Q: The target is small ribosomal subunit protein uS9 from Aster yellows witches'-broom phytoplasma: MKKVNYFGTGRRKSSVARVILTNGTGKITINTRDFEKYLPLPATRLEMIQPLELTEKREVFDVSVNVNGGGLSAQAGAIRLGIARALIESIPELRAILKKSGLLTRDARCVERKKYGLKKARRAPQFSKR

The starting binder is an antibody Fv: VH: QVQLQESGPGLVKPSETLSLTCTVSGFSISLLAVHWVRQAPGKGLEWLGVIYDDGGTKYNTPFTSRLTISVDTSKNQFSLKLSSVTAADTAVYYCARKDEEYEEHWGQGTLVTVSS VL: EIVLTQSPDFQSVTPKEKVTITCRASQSIDFYLHWYQQKPDQSPKLLIKHASLLASGIPSRFSGSGSGTDFTLTINSLEAEDAATYYCQQSRSSPRTFGQGTKLEIK

Backbone model:
Amino acid sequence: MKKVNYFGTGRRKSSVARVILTNGTGKITINTRDFEKYLPLPATRLEMIQPLELTEKREVFDVSVNVNGGGLSAQAGAIRLGIARALIESIPELRAILKKSGLLTRDARCVERKKYGLKKARRAPQFSKR
Amino acid sequence: QVQLQESGPGLVKPSETLSLTCTVSGFSISLLAVHWVRQAPGKGLEWLGVIYDDGGTKYNTPFTSRLTISVDTSKNQFSLKLSSVTAADTAVYYCARKDEEYEEHWGQGTLVTVSS
Amino acid sequence: EIVLTQSPDFQSVTPKEKVTITCRASQSIDFYLHWYQQKPDQSPKLLIKHASLLASGIPSRFSGSGSGTDFTLTINSLEAEDAATYYCQQSRSSPRTFGQGTKLEIK
Repeated sequence: MKKVNYFGTGRRKSSVARVILTNGTGKITINTRDFEKYLPLPATRLEMIQPLELTEKREVFDVSVNVNGGGLSAQAGAIRLGIARALIESIPELRAILKKSGLLTRDARCVERKKYGLKKARRAPQFSKR
Repeated sequence: QVQLQESGPGLVKPSETLSLTCTVSGFSISLLAVHWVRQAPGKGLEWLGVIYDDGGTKYNTPFTSRLTISVDTSKNQFSLKLSSVTAADTAVYYCARKDEEYEEHWGQGTLVTVSS
Repeated sequence: EIVLTQSPDFQSVTPKEKVTITCRASQSIDFYLHWYQQKPDQSPKLLIKHASLLASGIPSRFSGSGSGTDFTLTINSLEAEDAATYYCQQSRSSPRTFGQGTKLEIK
């Protein structure tokens, strides 16, 4: 049986994101706005779509997000978790890969601690997570 | 560990169809896309197309009328067919994909020569 | 389709020196730029993904930077084994495209 919609909910701090994936061409909307207009910083956009990039599903699904609460950085983290959970609903075998990459945890500090042995924050195109 | 191996004839006559197989093996579940890339002798890399595990494909524009990429998921085999070949299609052909640890794997490549 | 133009096409360099290779996209590709290394008679090898993220097992002397249309691959202290051809590749949109390549040789 083929599902049309795949759902995932993500949280980070006071942000709650409800994510719907549908088969499509990779269009992303957040609160009815295009995601590049909603999240103008490239670093934040890369963070949000990591589950799609890692699983090569960026051009496979359209993404519709309803998100509230918190600032844009917290919202991006909530959306990232929601996308990861929705991907698992679509293809359960992706759970191991997404878990190993740390994309199934809602504590951003835990993910950053696991990578603490890296050098100082890499220089990236105006990435400011504050 | 994921391994890819391209196979097919080394020589193809002009106007005929070039046919290649990419066999994927290893311990990982193969849910990620397979890409085909070629390289003419002494030249750069040229992306040909991609096939996803559901059979969906995307092709590079010059090849849309001549190229077919397919998958047999029961055999973990991916196929490439390029019709109406000419000497310009002489190249090393590669298949590539990610494993479940997101490491990128390329086959060794197979040379196909188009000649009478 | 998005055209990637690399500079230089060829560079002969002294070991231990810094090497910079550039890639310019014909339109914005945000961070969707990747760098590959190819040694003679070998398959390409991913070095840098998403403009600046080092691929697994790649020495820290390699780094990448840039966004939008202008990208740079840097080798901070060239080793003899780094003699190879380097390609940028974009994944922002289909068809995916490669730059024409930059061949590095050791003086």

Where do they meet?

A: In the model, the light chain covers a helical surface bearing P42, R45, L46, I49 and E53. The heavy chain reaches E93 and I97, and both chains meet the loop from E56 to V60. Target residues have no prefix, binder residues take H: or L:, and numbering is sequential along each chain. All structures and outcomes here come from computational prediction, not measurement.

Q: Briefly, what does H:I29K do to binding?

A: No effect is predicted. In CDR-H1, H:I29 has no stable contact with the target, and lysine only grazes E93, although the pose shifts. The starting design remains the incumbent.

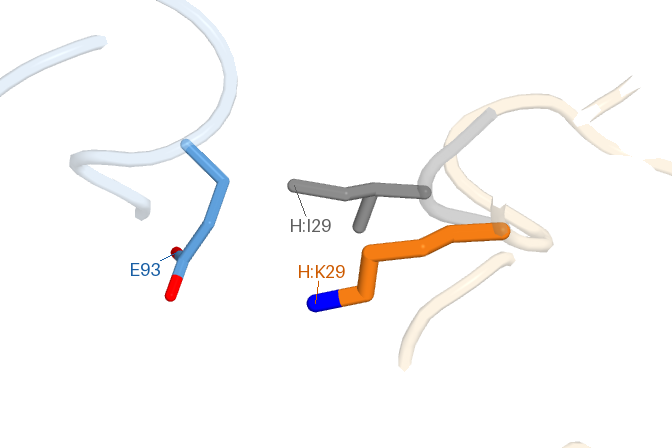
H:I29K beside target E93, with the old side chain gray, the new one orange and the target's residues blue. Only one of the repeated predictions is pictured each time, with dashes for its possible hydrogen bonds; the discussion ignores those that don't recur across predictions.

Q: If we swap in H:K98P, does the binder hold on any differently?

A: Yes, its predicted hold is far weaker. This CDR-H3 lysine only brushes E53 and E56, yet the mutant cannot be placed reliably. Proline may distort the base of the loop.

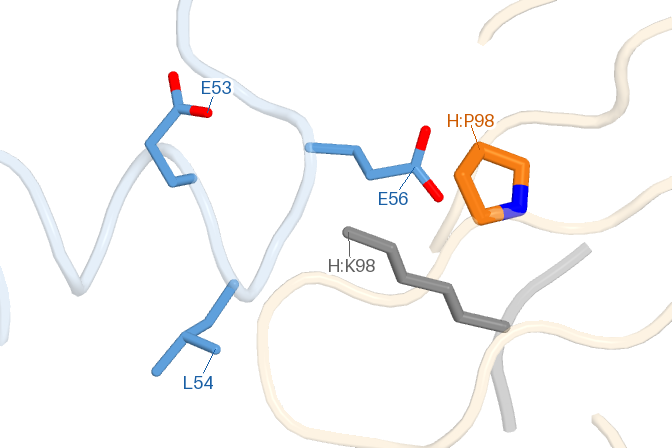
H:K98P laid onto the earlier design's pose, with target E53, L54 and E56.

Q: Does L:F31I enhance binding?

A: No, it sharply reduces predicted binding. The CDR-L1 phenylalanine rests against P42, R45, L46 and I49, and isoleucine yields no dependable pose. A smaller, branched side chain probably cannot cover that helical patch as the ring does.

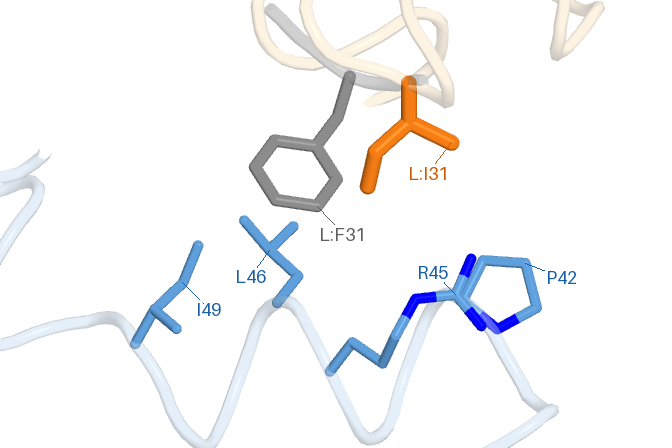
L:F31I with target P42, R45, L46 and I49.

Q: Would H:K58R likely compromise the hold?

A: Unlikely; the modelled hold stays about the same. The CDR-H2 lysine hardly reaches E59, whereas arginine lies against it and forms a salt bridge, and H:Y52 gains a hydrogen bond to it. The added contacts bring no clear advantage, so lysine stays.

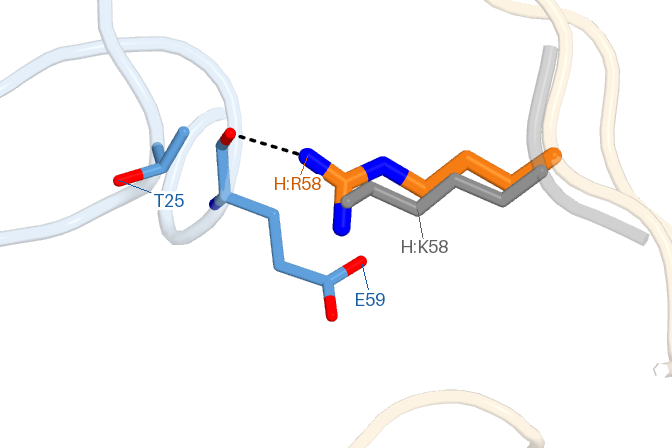
H:K58R with target T25 and E59.

Q: In short, how does H:I29N affect binding?

A: Predicted binding is essentially unchanged. Asparagine skims E93 and I97, where isoleucine has no lasting contact. Like the lysine mutant, this suggests a tolerant position at the edge of the interface.

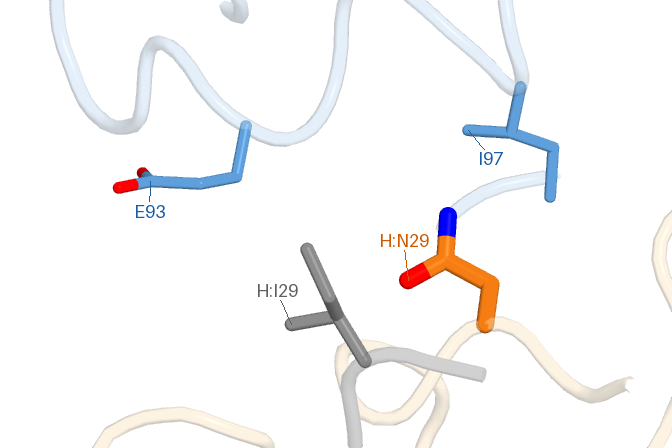
H:I29N with target E93 and I97.

Q: With H:Y102N swapped in, is the hold any different?

A: Yes, it is predicted to hold on better, and this mutant becomes the incumbent. Either side chain at this CDR-H3 position sits against L54, but the pose shifts and H:K98 gains a hydrogen bond to the E53 backbone. The smaller residue may let the loop settle more favorably.

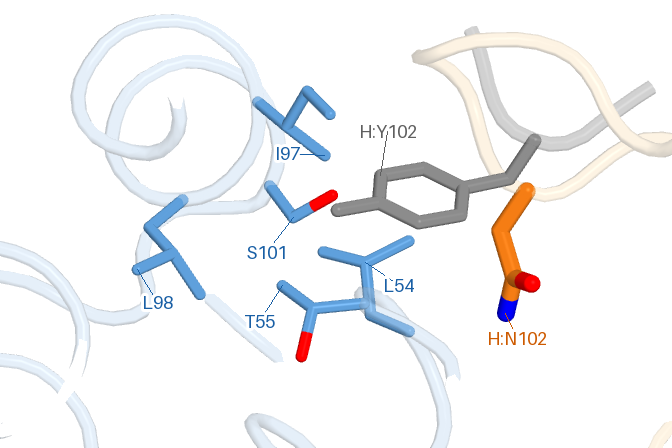
H:Y102N with target L54, T55, I97, L98 and S101.

Q: Does L:F31E strengthen binding?

A: No, computed binding falls steeply. The ring's packing on P42, R45, L46 and I49 gives way to an uncertain pose. Even with R45 nearby, a carboxylate seems a poor match for this largely nonpolar patch.

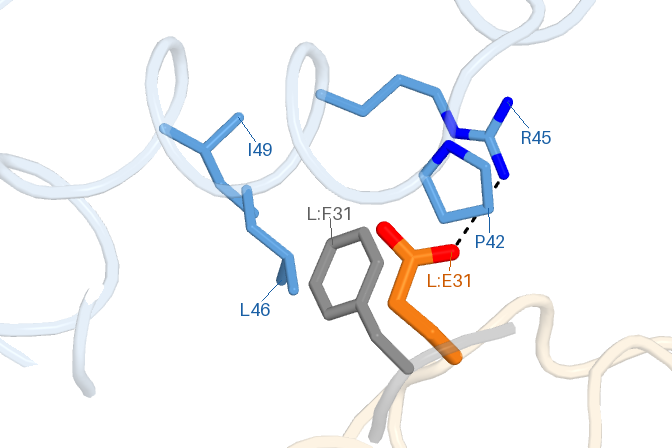
L:F31E with target P42, R45, L46 and I49.

Q: Is H:K58H likely to compromise the hold?

A: Yes, severely, according to the prediction. In the incumbent, H:K58 now forms a salt bridge with E59, while histidine gives no convincing complex. Since arginine is tolerated, the position probably needs length and a dependable positive charge, both of which histidine lacks.

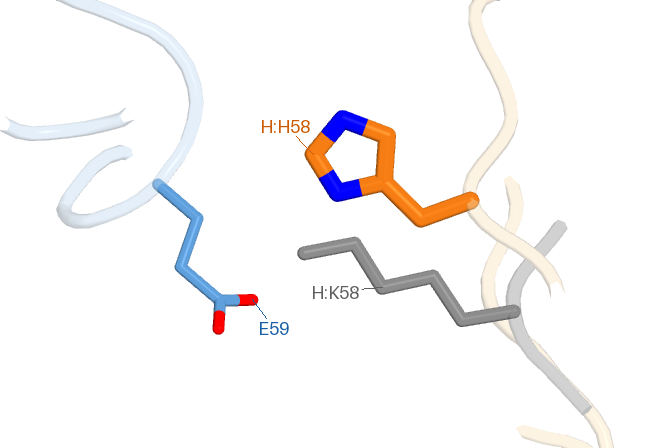
H:K58H with target E59.

Q: Briefly, H:E100F and binding?

A: No real effect is expected. Glutamate and phenylalanine both lean on I97 from CDR-H3, so this contact appears to accept quite different chemistries. Glutamate stays.

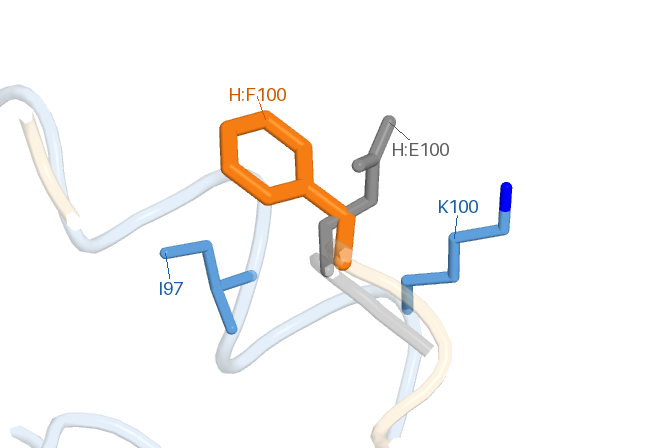
H:E100F with target I97 and K100.

Q: If we put in H:K98W, does the hold change?

A: Yes, the binder is predicted to lose much of its hold. Lysine donates a hydrogen bond to the E53 backbone and lies against E56; with tryptophan, no reliable pose emerges. Together with proline, this suggests that the spot suits a slender, flexible, positive side chain.

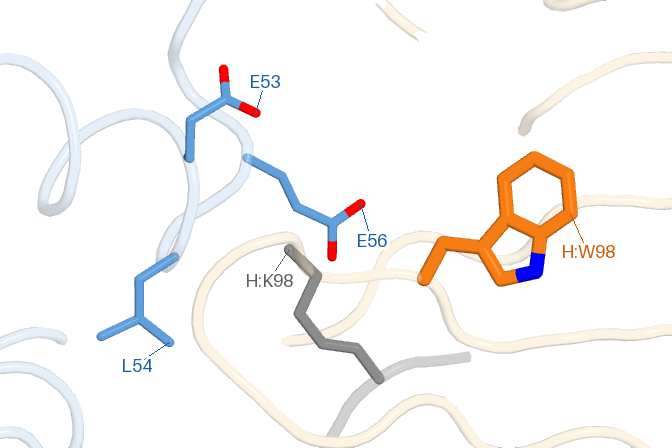
H:K98W laid onto the earlier design's pose, with target E53, L54 and E56.

Q: Does L:Y32F enhance binding?

A: Yes, it greatly enhances predicted binding, giving a new incumbent. The CDR-L1 tyrosine packs against I49 and E53 and hydrogen-bonds to R58. Phenylalanine keeps that packing and rests against R58, which now hydrogen-bonds to the backbones of L:S91 and L:R92. Removing the hydroxyl may free R58 to engage CDR-L3. Elsewhere, H:E100 gains a salt bridge with K100, while H:L31 loses its packing on I91, as does H:E101 on K100.

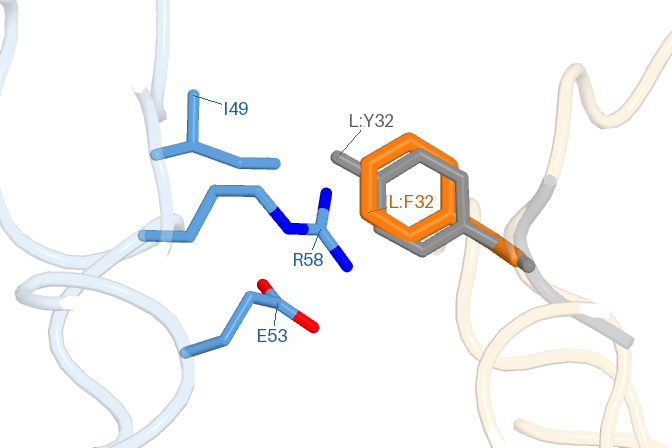
L:Y32F with target I49, E53 and R58.

Q: Would H:L32G/H:K98N/L:F32Y/L:R92Y likely weaken the hold?

A: Yes, the computed hold is far weaker. Glycine gives up the packing of H:L32 on T55 and I97. H:N98 loses the bond to the E53 backbone and only grazes E56. L:Y32 keeps I49 and R58, but neither it nor L:H50 packs against E53 any longer. L:Y92 retains the backbone bond to R58 without the salt bridge to E36. Earlier mutants cast suspicion on the replacements at H:K98 and L:F32, but their shares cannot be separated.

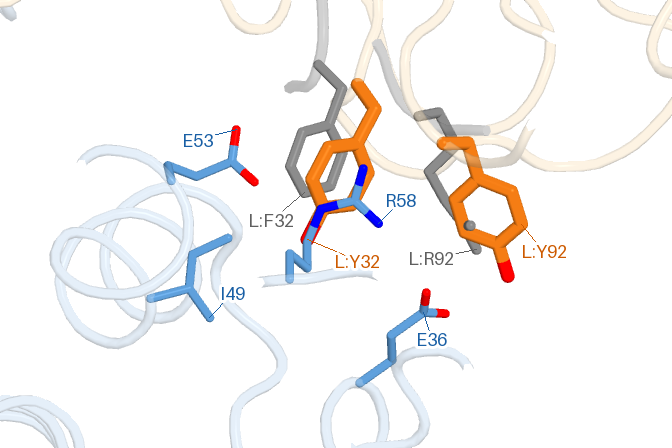
L:F32Y/L:R92Y with target E36, I49, E53 and R58.

Q: In brief, what does H:A33R/L:D30L/L:S94T/L:R96K do to binding?

A: It badly impairs predicted binding, leaving no trustworthy pose. In the incumbent, H:A33 just reaches E56, and L:D30 pairs with R45 while lying near the like-charged E36. From CDR-L3, L:S94 hydrogen-bonds to E59, and L:R96 forms a salt bridge with it despite the nearby positive R58. Crowding by the new arginine or disrupted polar contacts could be responsible, but no replacement is tested alone.

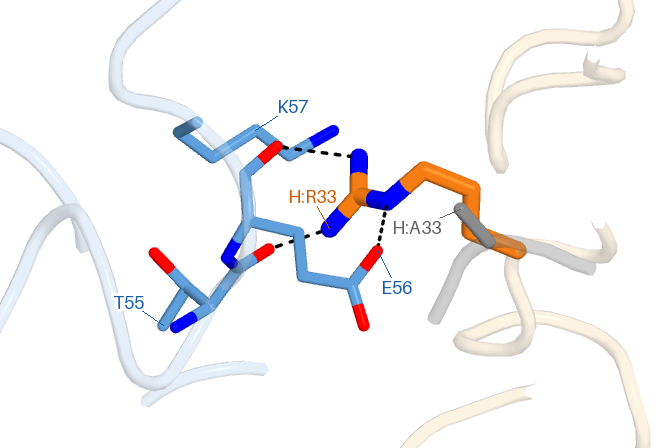
H:A33R with target T55, E56 and K57.

Q: If we swap in H:L32I/L:F32V/L:L53Y/L:R92W, does it hold on differently?

A: Yes, it loses some hold in the model, and the pose shifts. H:I32 keeps I97 but loses T55, while L:V32 leaves I49 and scarcely meets E53 and R58. In CDR-L2, L:Y53 sits on L46 as leucine does. L:W92 keeps the backbone bond to R58 and trades the E36 salt bridge for packing on F35 and R58. L:R96 gains a salt bridge with E56, and L:S94 loses a hydrogen bond to E59. Losing the L:F32 ring is a plausible cost, though it is not isolated.

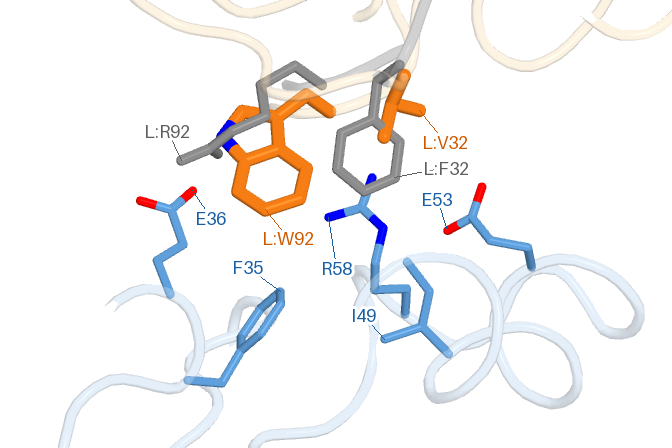
L:R92W/L:F32V with target F35, E36, I49, E53 and R58.

Q: Does H:V34S/H:Y52F/H:D54S/H:G56I improve binding?

A: Yes, predicted binding improves, and all four replacements enter the incumbent. In CDR-H2, H:F52 lies against E59 as well as the V60 that tyrosine reaches, and H:I56 meets V60 where glycine has no stable contact. Heavy positions 34 and 54 make no steady contact before or after. H:A33 gains a backbone hydrogen bond to E56 and H:E101 packs against K100, while H:H35 loses its bond to E56 and H:K98 loses its E53 bond and E56 packing. Better nonpolar cover of V60 may explain the gain, but the credit belongs to the set.

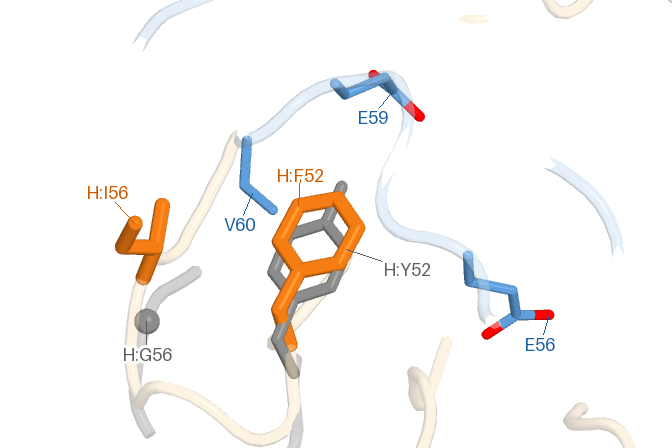
H:Y52F/H:G56I with target E56, E59 and V60.

Q: Would H:F52Y/H:E100D/H:E101D/L:F32Y be likely to compromise the hold?

A: Yes, a weaker hold is predicted. H:Y52 exchanges packing on E59 and V60 for a hydrogen bond to E59, and H:I56 loses V60. The shorter H:D100 only brushes I97 and K100, while H:D101 keeps the K100 salt bridge without the packing. L:Y32 keeps I49 but trades packing on E53 and R58 for a hydrogen bond to R58, which loses its bond to L:S91. Reduced packing may be the common cause.

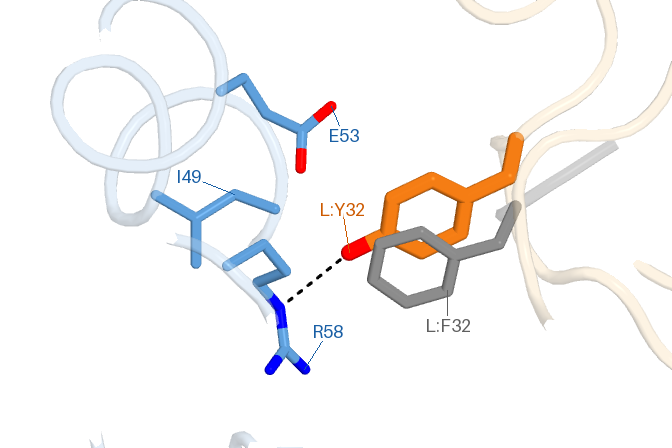
L:F32Y with target I49, E53 and R58.

Q: Does L:F32W enhance binding?

A: No, predicted binding is about the same. Tryptophan covers I49, E53 and R58 as phenylalanine does, and adds a hydrogen bond to E53 without clear benefit. A larger ring apparently fits, but phenylalanine stays.

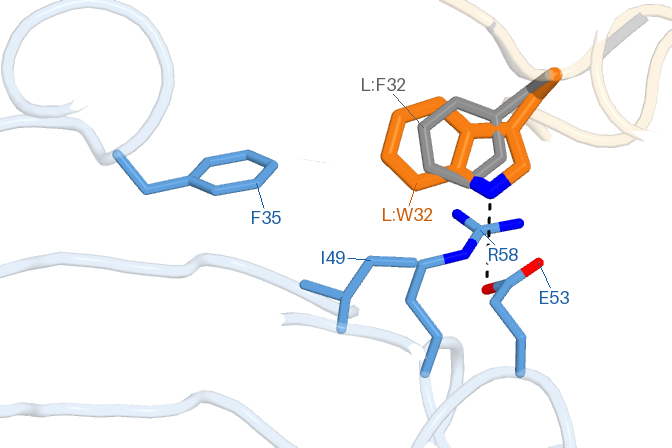
L:F32W with target F35, I49, E53 and R58.

Q: Which design ranks best overall?

A: The incumbent carrying H:V34S/H:Y52F/H:D54S/H:G56I/H:Y102N/L:Y32F, which has a confidently modelled interface and is predicted to bind far better than the start: VH: QVQLQESGPGLVKPSETLSLTCTVSGFSISLLASHWVRQAPGKGLEWLGVIFDSGITKYNTPFTSRLTISVDTSKNQFSLKLSSVTAADTAVYYCARKDEENEEHWGQGTLVTVSS VL: EIVLTQSPDFQSVTPKEKVTITCRASQSIDFFLHWYQQKPDQSPKLLIKHASLLASGIPSRFSGSGSGTDFTLTINSLEAEDAATYYCQQSRSSPRTFGQGTKLEIK

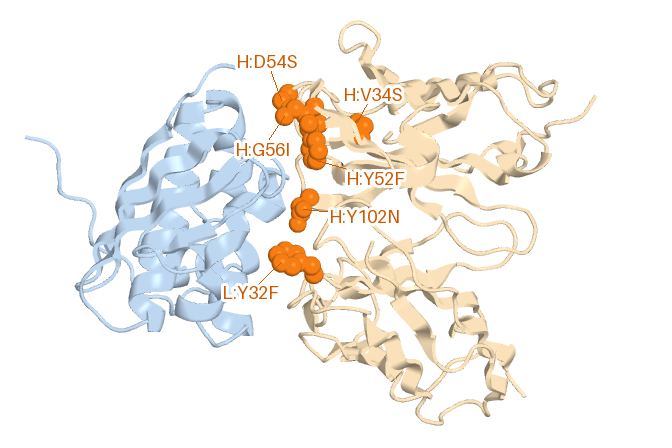
The whole final complex, with the target pale blue, the binder pale orange and side chains that differ from the start as orange spheres.

Q: What does this target want from a binder?

A: The predictions favor aromatic rings on its helical face: L:F31 over P42, R45, L46 and I49, and phenylalanine or tryptophan at light position 32 against I49, E53 and R58. Around V60 they favor nonpolar H:F52 and H:I56, though only as tested within a set. They also favor a long positive side chain at heavy position 58 beside E59, lysine at heavy 98, and asparagine over tyrosine at heavy 102. Modelled salt bridges surround this packing, including L:D30 with R45, L:R92 with E36, L:R96 with E59, H:D53 with K57 and H:E101 with K100, although none of these is tested alone.

Heavy positions 29 and 100 appear tolerant. The predictions argue against isoleucine or glutamate in place of L:F31, tyrosine in place of L:F32, histidine in place of H:K58, and proline or tryptophan in place of H:K98.